Scientist: How can a small helical binder grip a surface where oily side chains sit among charged groups and exposed backbone? The target is molybdopterin-guanine dinucleotide biosynthesis protein A from Sphingobacteriaceae.

Its sequence is: MIRGVVLCGGESKRMGRDKGLLPMVNKTWAQHAVDKLQSLNIPVLVSINKTQARNYHCFFSPEQLVIDQVASKGPLTGLLSTHLNYPDDNLLLLACDMTEMDEGTLQALKSSIIIFPGFDYYLFEQRDFMEPLCAIYTSRILKKLYHNLHNGGLSNFSLHKLIKQGNYKTLSIIDTKSFSNHNTATNKLNI

The starting minibinder is: MSIEDRIDLAIISTYEEAMATLIELREKVKGVDDELVKKINPALEILLQGQSKVLRRYAERNQ

Predicted structure:
Amino acid sequence: MIRGVVLCGGESKRMGRDKGLLPMVNKTWAQHAVDKLQSLNIPVLVSINKTQARNYHCFFSPEQLVIDQVASKGPLTGLLSTHLNYPDDNLLLLACDMTEMDEGTLQALKSSIIIFPGFDYYLFEQRDFMEPLCAIYTSRILKKLYHNLHNGGLSNFSLHKLIKQGNYKTLSIIDTKSFSNHNTATNKLNI
Amino acid sequence: MSIEDRIDLAIISTYEEAMATLIELREKVKGVDDELVKKINPALEILLQGQSKVLRRYAERNQ
Repeated sequence: MIRGVVLCGGESKRMGRDKGLLPMVNKTWAQHAVDKLQSLNIPVLVSINKTQARNYHCFFSPEQLVIDQVASKGPLTGLLSTHLNYPDDNLLLLACDMTEMDEGTLQALKSSIIIFPGFDYYLFEQRDFMEPLCAIYTSRILKKLYHNLHNGGLSNFSLHKLIKQGNYKTLSIIDTKSFSNHNTATNKLNI
Repeated sequence: MSIEDRIDLAIISTYEEAMATLIELREKVKGVDDELVKKINPALEILLQGQSKVLRRYAERNQ
């Protein structure tokens, strides 16, 4: 089964604010990302760190949240924490700051694991750039990464580097606008 | 539902049927004609990307 994961747990080093809770037309960025993934007819969780829990409970029920529970770094922490709760699910990760991401692009990503089975990772690529924060991580590879983390065999926590070392399938980026992110609150406010 | 919506949904459905047929062919010829399998995979990617474009157009019109 595929489960959507909205990534909100990363430190907002660029802005100093919690991007997932930034407003955009009657909803937060995180809520919009959840809606987009839900349009694929899959269950969706929001990945947060422990310091975010109080504020996120204002917008999401506890069942919608996964809080970091593994000793890892970066986005891999949210992926592995979700994997522990849903060990048989493939995870479709979407960063909450990709506010221009469209349902058609996400549907193509969801379909790609069915059409091209047997890869550990599924994501988009253009000119050697790949987007690990809009990607499918299989339950199989998450199990291996979790084992490596515990056995001291995981020397790299960068999703980009992990994917490059593994067995991955890419789709070409059709519209780069879909993969835009927004780093300031004023650019996303519509009055 | 608009005429444009009905046309887009029909196109999306036709893409789905075409990809399903090619997937079935790929499975039937695997191990028998692996050269053809290698050709079917890029064709499936073209169809998937084409379907994605129609889905995007449909979604944008119905925002």

Colleague: The structures and outcomes here all come from computational prediction, with no assay behind them. The binder has 63 residues, so any residue numbered 100 or higher is the target's. The starting design serves as the current lead.

Scientist: Could phenylalanine in place of Leu48, with lysine in place of Arg56, cost the binder some grip?

Colleague: Yes, the predicted grip loosens. Both sit on the binder's second helix, where Leu48 rests against the target's Ala108, Ser112, Ile115 and Leu171, and Arg56 forms a salt bridge with Asp102. The mutant cannot be placed reliably, and neither mutation can be blamed alone.

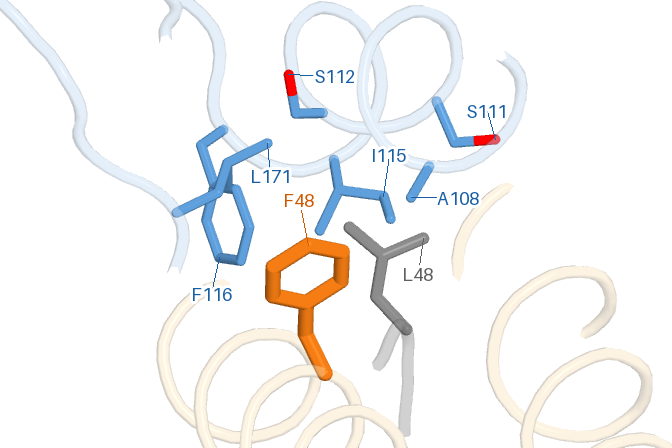
Phenylalanine in place of Leu48 near target Ala108, Ile115 and Leu171, with the old side chain gray, the new one orange and target residues blue. Here and below, any dashes link polar atoms that lie close in one sampled model; a bond that most other predictions lack is treated as absent in the text.

Scientist: With just glycine in place of Leu48, does the binder hold on any differently?

Colleague: Yes, it is predicted to lose much of its hold. No dependable bound structure emerges. Glycine has no side chain to cover leucine's patch, and it may also destabilize the helix.

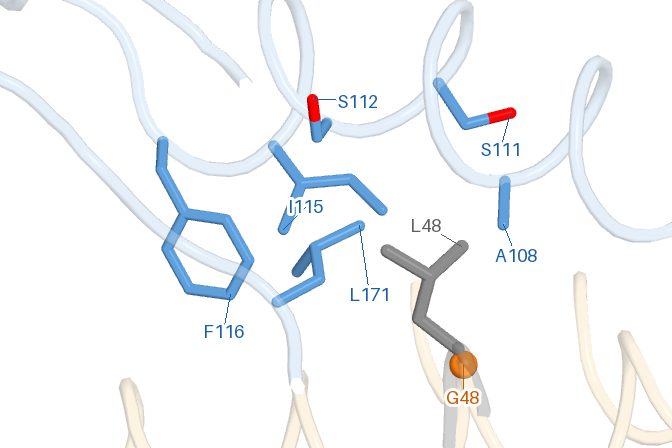
Glycine in place of Leu48, overlaid on the current lead's pose near target Ala108, Ser112 and Ile115.

Scientist: Might tyrosine in place of Leu44 bind more poorly?

Colleague: Yes, far poorer binding is expected. Leu44, a turn before Leu48, nestles against the target's Ile115 and Phe116. Where tyrosine would sit is uncertain, but its ring may be too bulky there.

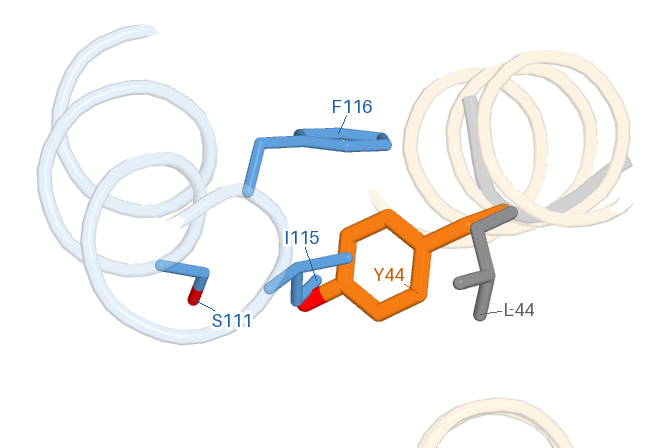
Tyrosine in place of Leu44, overlaid on the current lead's pose near target Ile115 and Phe116.

Scientist: Should tryptophan in place of Gln49 bind worse than the current lead?

Colleague: No, it should bind about the same. On the second helix, tryptophan keeps glutamine's hydrogen bond to the target's Ser172 backbone and its contact with Ile174, while also reaching Thr105 and Phe124. Binder Ser52 gains a hydrogen bond to the Thr105 backbone, but Leu48 leaves Ser112 and Lys53 leaves Ile174. Perhaps these changes cancel. Gln49 stays.

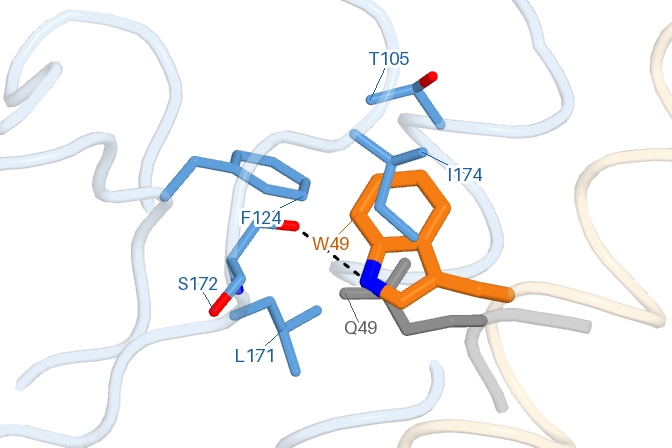
Tryptophan in place of Gln49 near target Thr105, Phe124, Ser172 and Ile174.

Scientist: Would you expect aspartate in place of Leu44 to loosen the hold?

Colleague: Yes, the modelled hold loosens sharply. The mutant has no clear placement, but burying a carboxylate against Ile115 and Phe116 would probably strip away its water without supplying a partner.

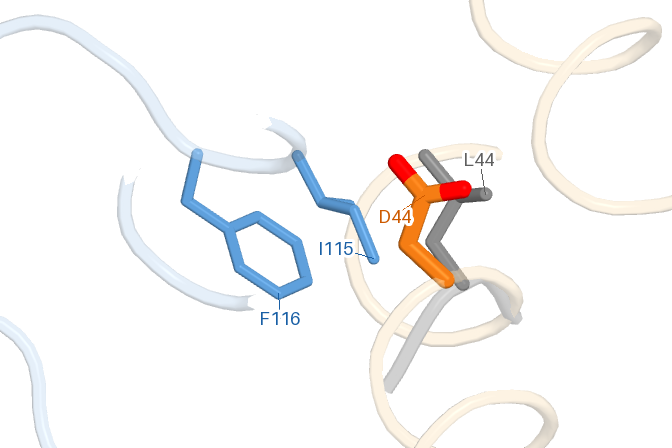
Aspartate in place of Leu44, overlaid on the current lead's pose near target Ile115 and Phe116.

Scientist: Could methionine in place of Arg26 cost some grip?

Colleague: Yes, a great deal, by prediction. Arg26 reaches from the binder's first helix to hydrogen-bond with the target's Ile115 backbone. Methionine's side chain cannot donate that bond, which may explain why no convincing complex appears.

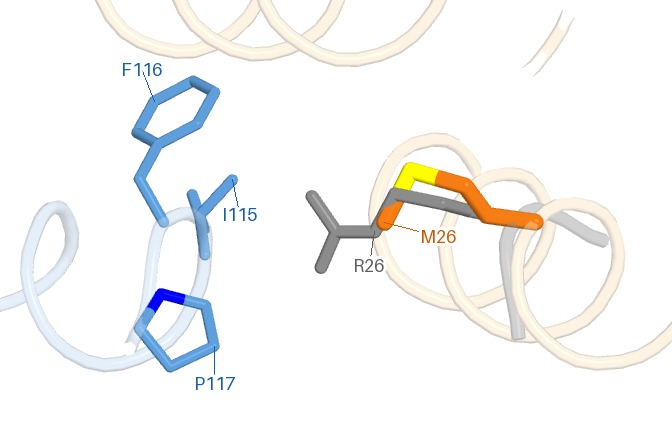
Methionine in place of Arg26, overlaid on the current lead's pose near target Ile115 and Pro117.

Scientist: With glutamate in place of both Asn41 and Leu44, does the hold change?

Colleague: Yes, the computed hold is far weaker. Both second-helix residues normally touch the target's Phe116, and the mutant's arrangement is unresolved. Charges probably suit this oily patch poorly, though this mutant cannot separate their effects.

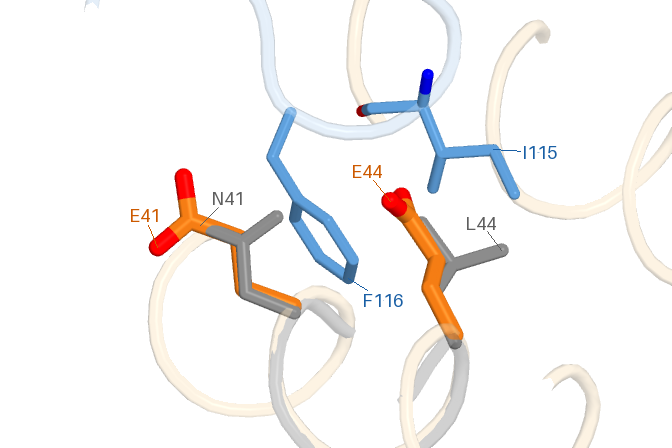
Glutamate in place of Asn41 and Leu44, overlaid on the current lead's pose near target Ile115 and Phe116.

Scientist: Might phenylalanine in place of Arg26 bind more poorly?

Colleague: Yes, much poorer binding is expected. Its contacts are uncertain, but like methionine it lacks a donor for the Ile115 backbone. Hydrophobic bulk seems no substitute.

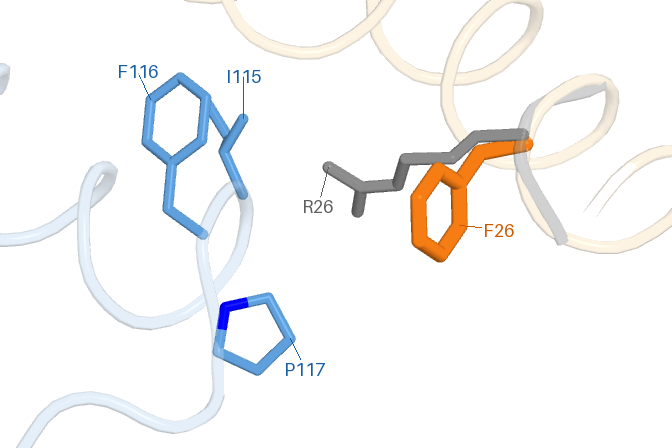
Phenylalanine in place of Arg26, overlaid on the current lead's pose near target Ile115 and Phe116.

Scientist: Should tryptophan in place of Ile23, with asparagine in place of Gln49, bind worse than the current lead?

Colleague: Yes, it is predicted to be far worse. Ile23, on the first helix, leans on the target's Ile115. Tryptophan might crowd that spot, or the shorter asparagine might miss Ser172. With both changed and no trustworthy structure, either is possible.

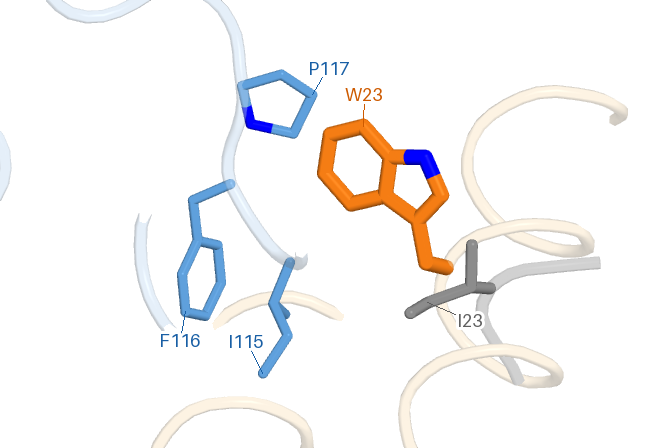
Tryptophan in place of Ile23 near target Ile115, Phe116 and Pro117.

Scientist: Would you expect aspartate in place of Asn41 to loosen the hold?

Colleague: No, the expected hold is about the same. Aspartate is similar in shape and still touches Phe116. Tolerance of a charge here suggests that position 44 was the greater problem in the double glutamate mutant. Asn41 stays.

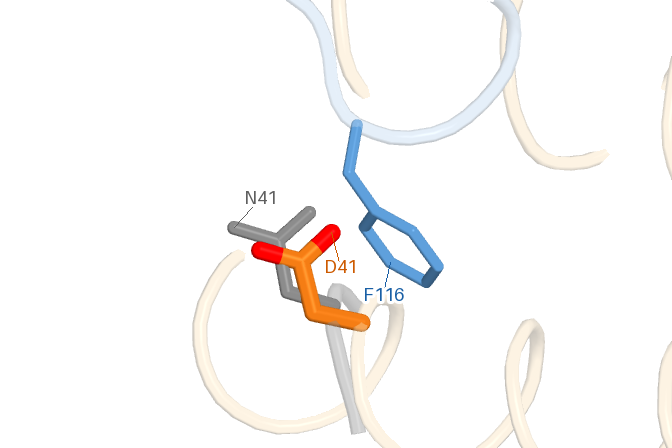
Aspartate in place of Asn41 beside target Phe116.

Scientist: Could valine in place of Arg56 cost some grip?

Colleague: No, the predicted grip tightens greatly. The salt bridge to Asp102 goes, and valine settles against the target's Thr105 and Ile174, where a compact nonpolar group apparently fits well. Elsewhere, binder Met19 meets Ile115, Ser52 meets Ile174 and Glu45 shifts from Leu171 to Phe116, while Asn41 leaves Phe116 and Leu48 leaves Ala108. This mutant becomes the current lead.

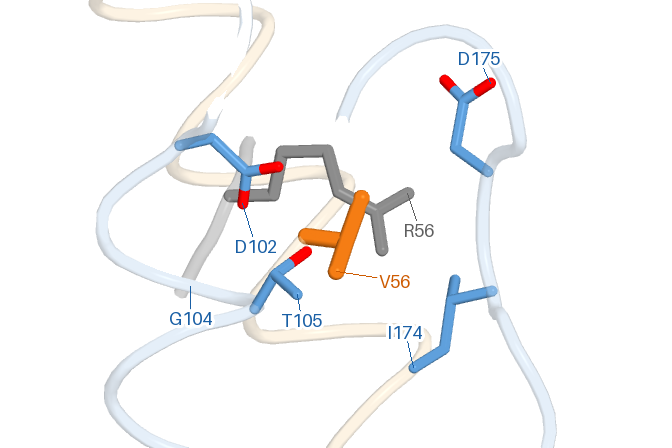
Valine in place of Arg56 near target Asp102, Thr105 and Ile174.

Scientist: With methionine in place of Leu44, does that lead hold on differently?

Colleague: Yes, it loses much of its modelled hold. There is no reliable picture of its contacts. Since even a nonpolar replacement fares badly, Ile115 and Phe116 seem to favor leucine's branched shape.

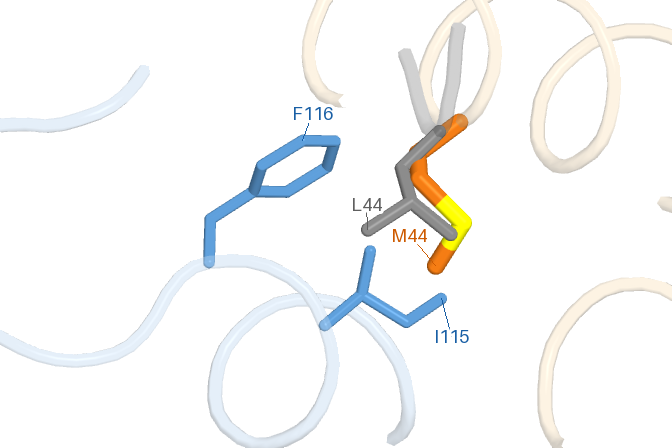
Methionine in place of Leu44 near target Ile115 and Phe116.

Scientist: Might valine in place of Ile23 bind more poorly?

Colleague: Yes, far poorer binding is expected. Valine, one carbon smaller, still touches Ile115. Farther away, binder Val56 loses Thr105 and Glu60 moves away from the like-charged Asp102. These contacts do not explain so large a drop.

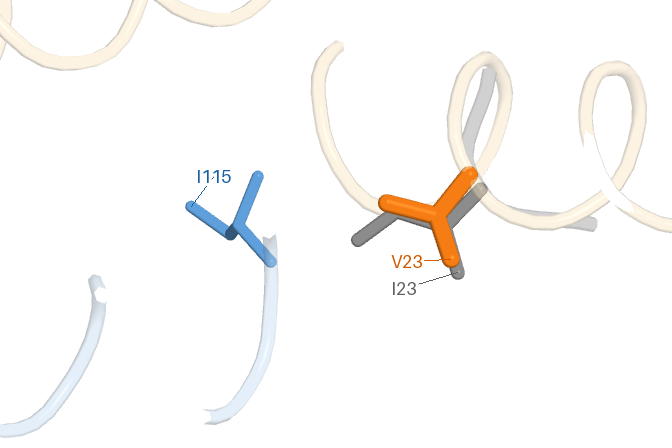
Valine in place of Ile23 beside target Ile115.

Scientist: Should valine in place of Glu45, with asparagine in place of Glu60, bind worse than the current lead?

Colleague: Yes, far worse, by prediction. On the second helix, Glu45 touches Phe116 and forms a salt bridge with Lys169, whereas Glu60 lies near the target's acidic Asp102 and Asp175. Losing the bridge may outweigh any relief from repulsion, but the mutations come together and the complex is uncertain.

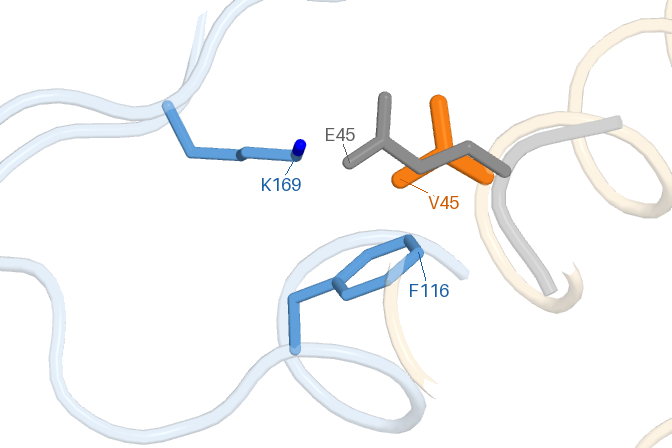
Valine in place of Glu45, overlaid on the current lead's pose near target Phe116 and Lys169.

Scientist: Would you expect histidine in place of Leu48 to loosen the hold?

Colleague: No, the computed hold tightens. Histidine keeps leucine's contacts with Ser112 and Ile115, adds Phe116 and Leu171, and hydrogen-bonds to the target's Ala108 backbone. Binder Lys53 also touches Ile174. The ring probably works by filling space while offering a polar bond, which neither glycine nor phenylalanine can do. His48 joins Val56 in the current lead.

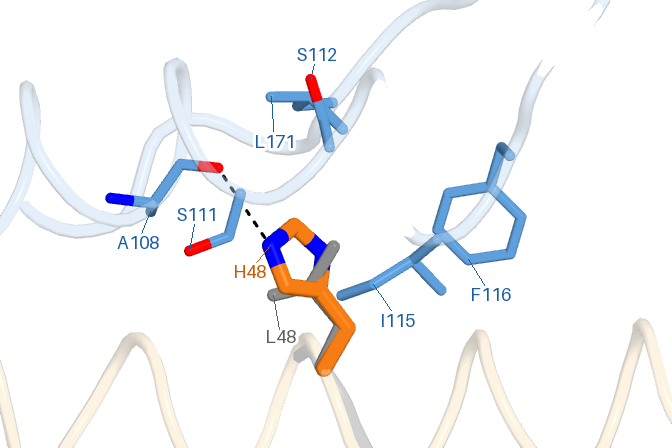
Histidine in place of Leu48 near target Ala108, Ile115, Phe116 and Leu171.

Scientist: Could leucine in place of Arg26 cost some grip?

Colleague: Yes, the predicted grip weakens severely. The binder finds no definite position, and again a nonpolar side chain cannot make arginine's bond to the Ile115 backbone, the likely common cause.

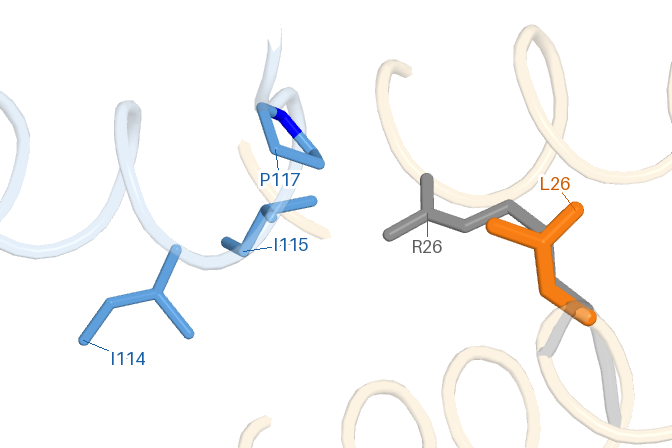
Leucine in place of Arg26, overlaid on the current lead's pose near target Ile114, Ile115 and Pro117.

Scientist: With methionine in place of Ala18 and arginine in place of Glu60, does the hold change?

Colleague: Yes, it is expected to hold on better. Where glutamate faces like charges, Arg60 forms salt bridges with Asp102 and Asp175 and a hydrogen bond with Ser178. Binder His48 also shifts its packing from Ser112 to Ala108. Position 18, on the first helix, makes no consistent target contact either way. Charge reversal is a plausible explanation, though neither mutation is isolated. Both enter the current lead.

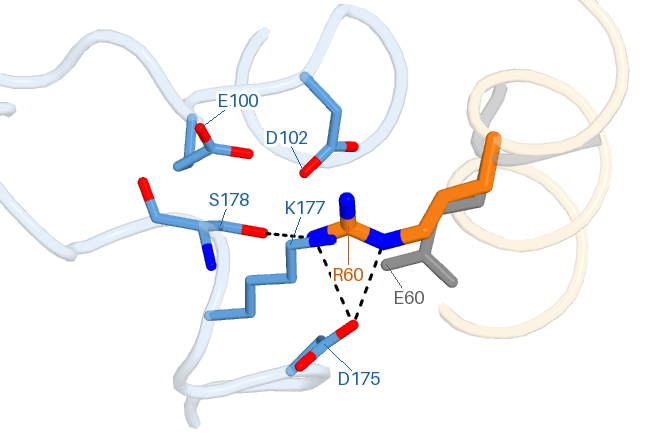
Arginine in place of Glu60 near target Asp102, Asp175 and Ser178.

Scientist: Might tryptophan in place of Glu45, with glutamate in place of Arg60, bind more poorly?

Colleague: Yes, much poorer binding is expected. The new contacts cannot be trusted, but the mutations remove the partners of Lys169, Asp102 and Asp175 and return a negative charge to the acidic patch. Either or both could be responsible.

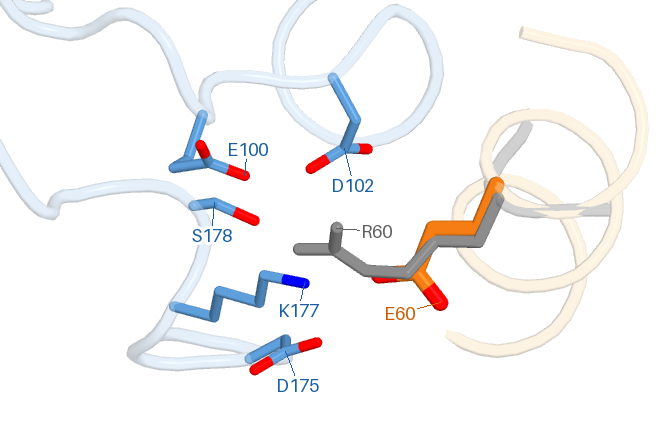
Glutamate in place of Arg60, overlaid on the current lead's pose near target Asp102, Asp175 and Ser178.

Scientist: Which design ranks highest overall?

Colleague: The one carrying Met18, His48, Val56 and Arg60. Its interface is confidently modelled, and it is predicted to bind far better than the start.

Its sequence is: MSIEDRIDLAIISTYEEMMATLIELREKVKGVDDELVKKINPALEILHQGQSKVLVRYARRNQ

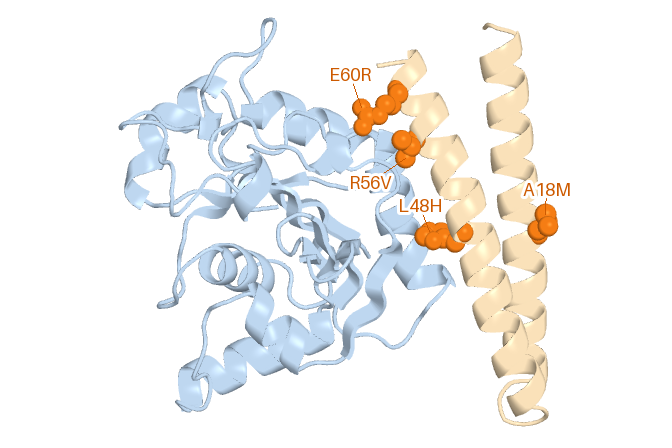
The whole final complex, with the target pale blue, the binder pale orange and side chains that differ from the start as orange spheres.

Scientist: So what does this target want from a binder?

Colleague: The predictions favor closely fitted nonpolar side chains around the target's Ile115 and Phe116, especially binder Ile23 and Leu44. They also favor hydrogen bonds to the target's backbone, from Arg26 to Ile115 and from His48 to Ala108, and a compact valine at 56 against Thr105 and Ile174. Complementary charges appear useful, with Glu45 facing Lys169 and Arg60 facing Asp102 and Asp175, although that evidence comes from paired mutations.

Binder positions 41 and 49 tolerate aspartate and tryptophan, respectively, without clear gain. The predictions argue against nonpolar replacements at 26, glycine at 48, charge or bulk at 44, and probably an acid at 60. Around Ile115, even changes as mild as valine at 23 or methionine at 44 carry a large predicted cost.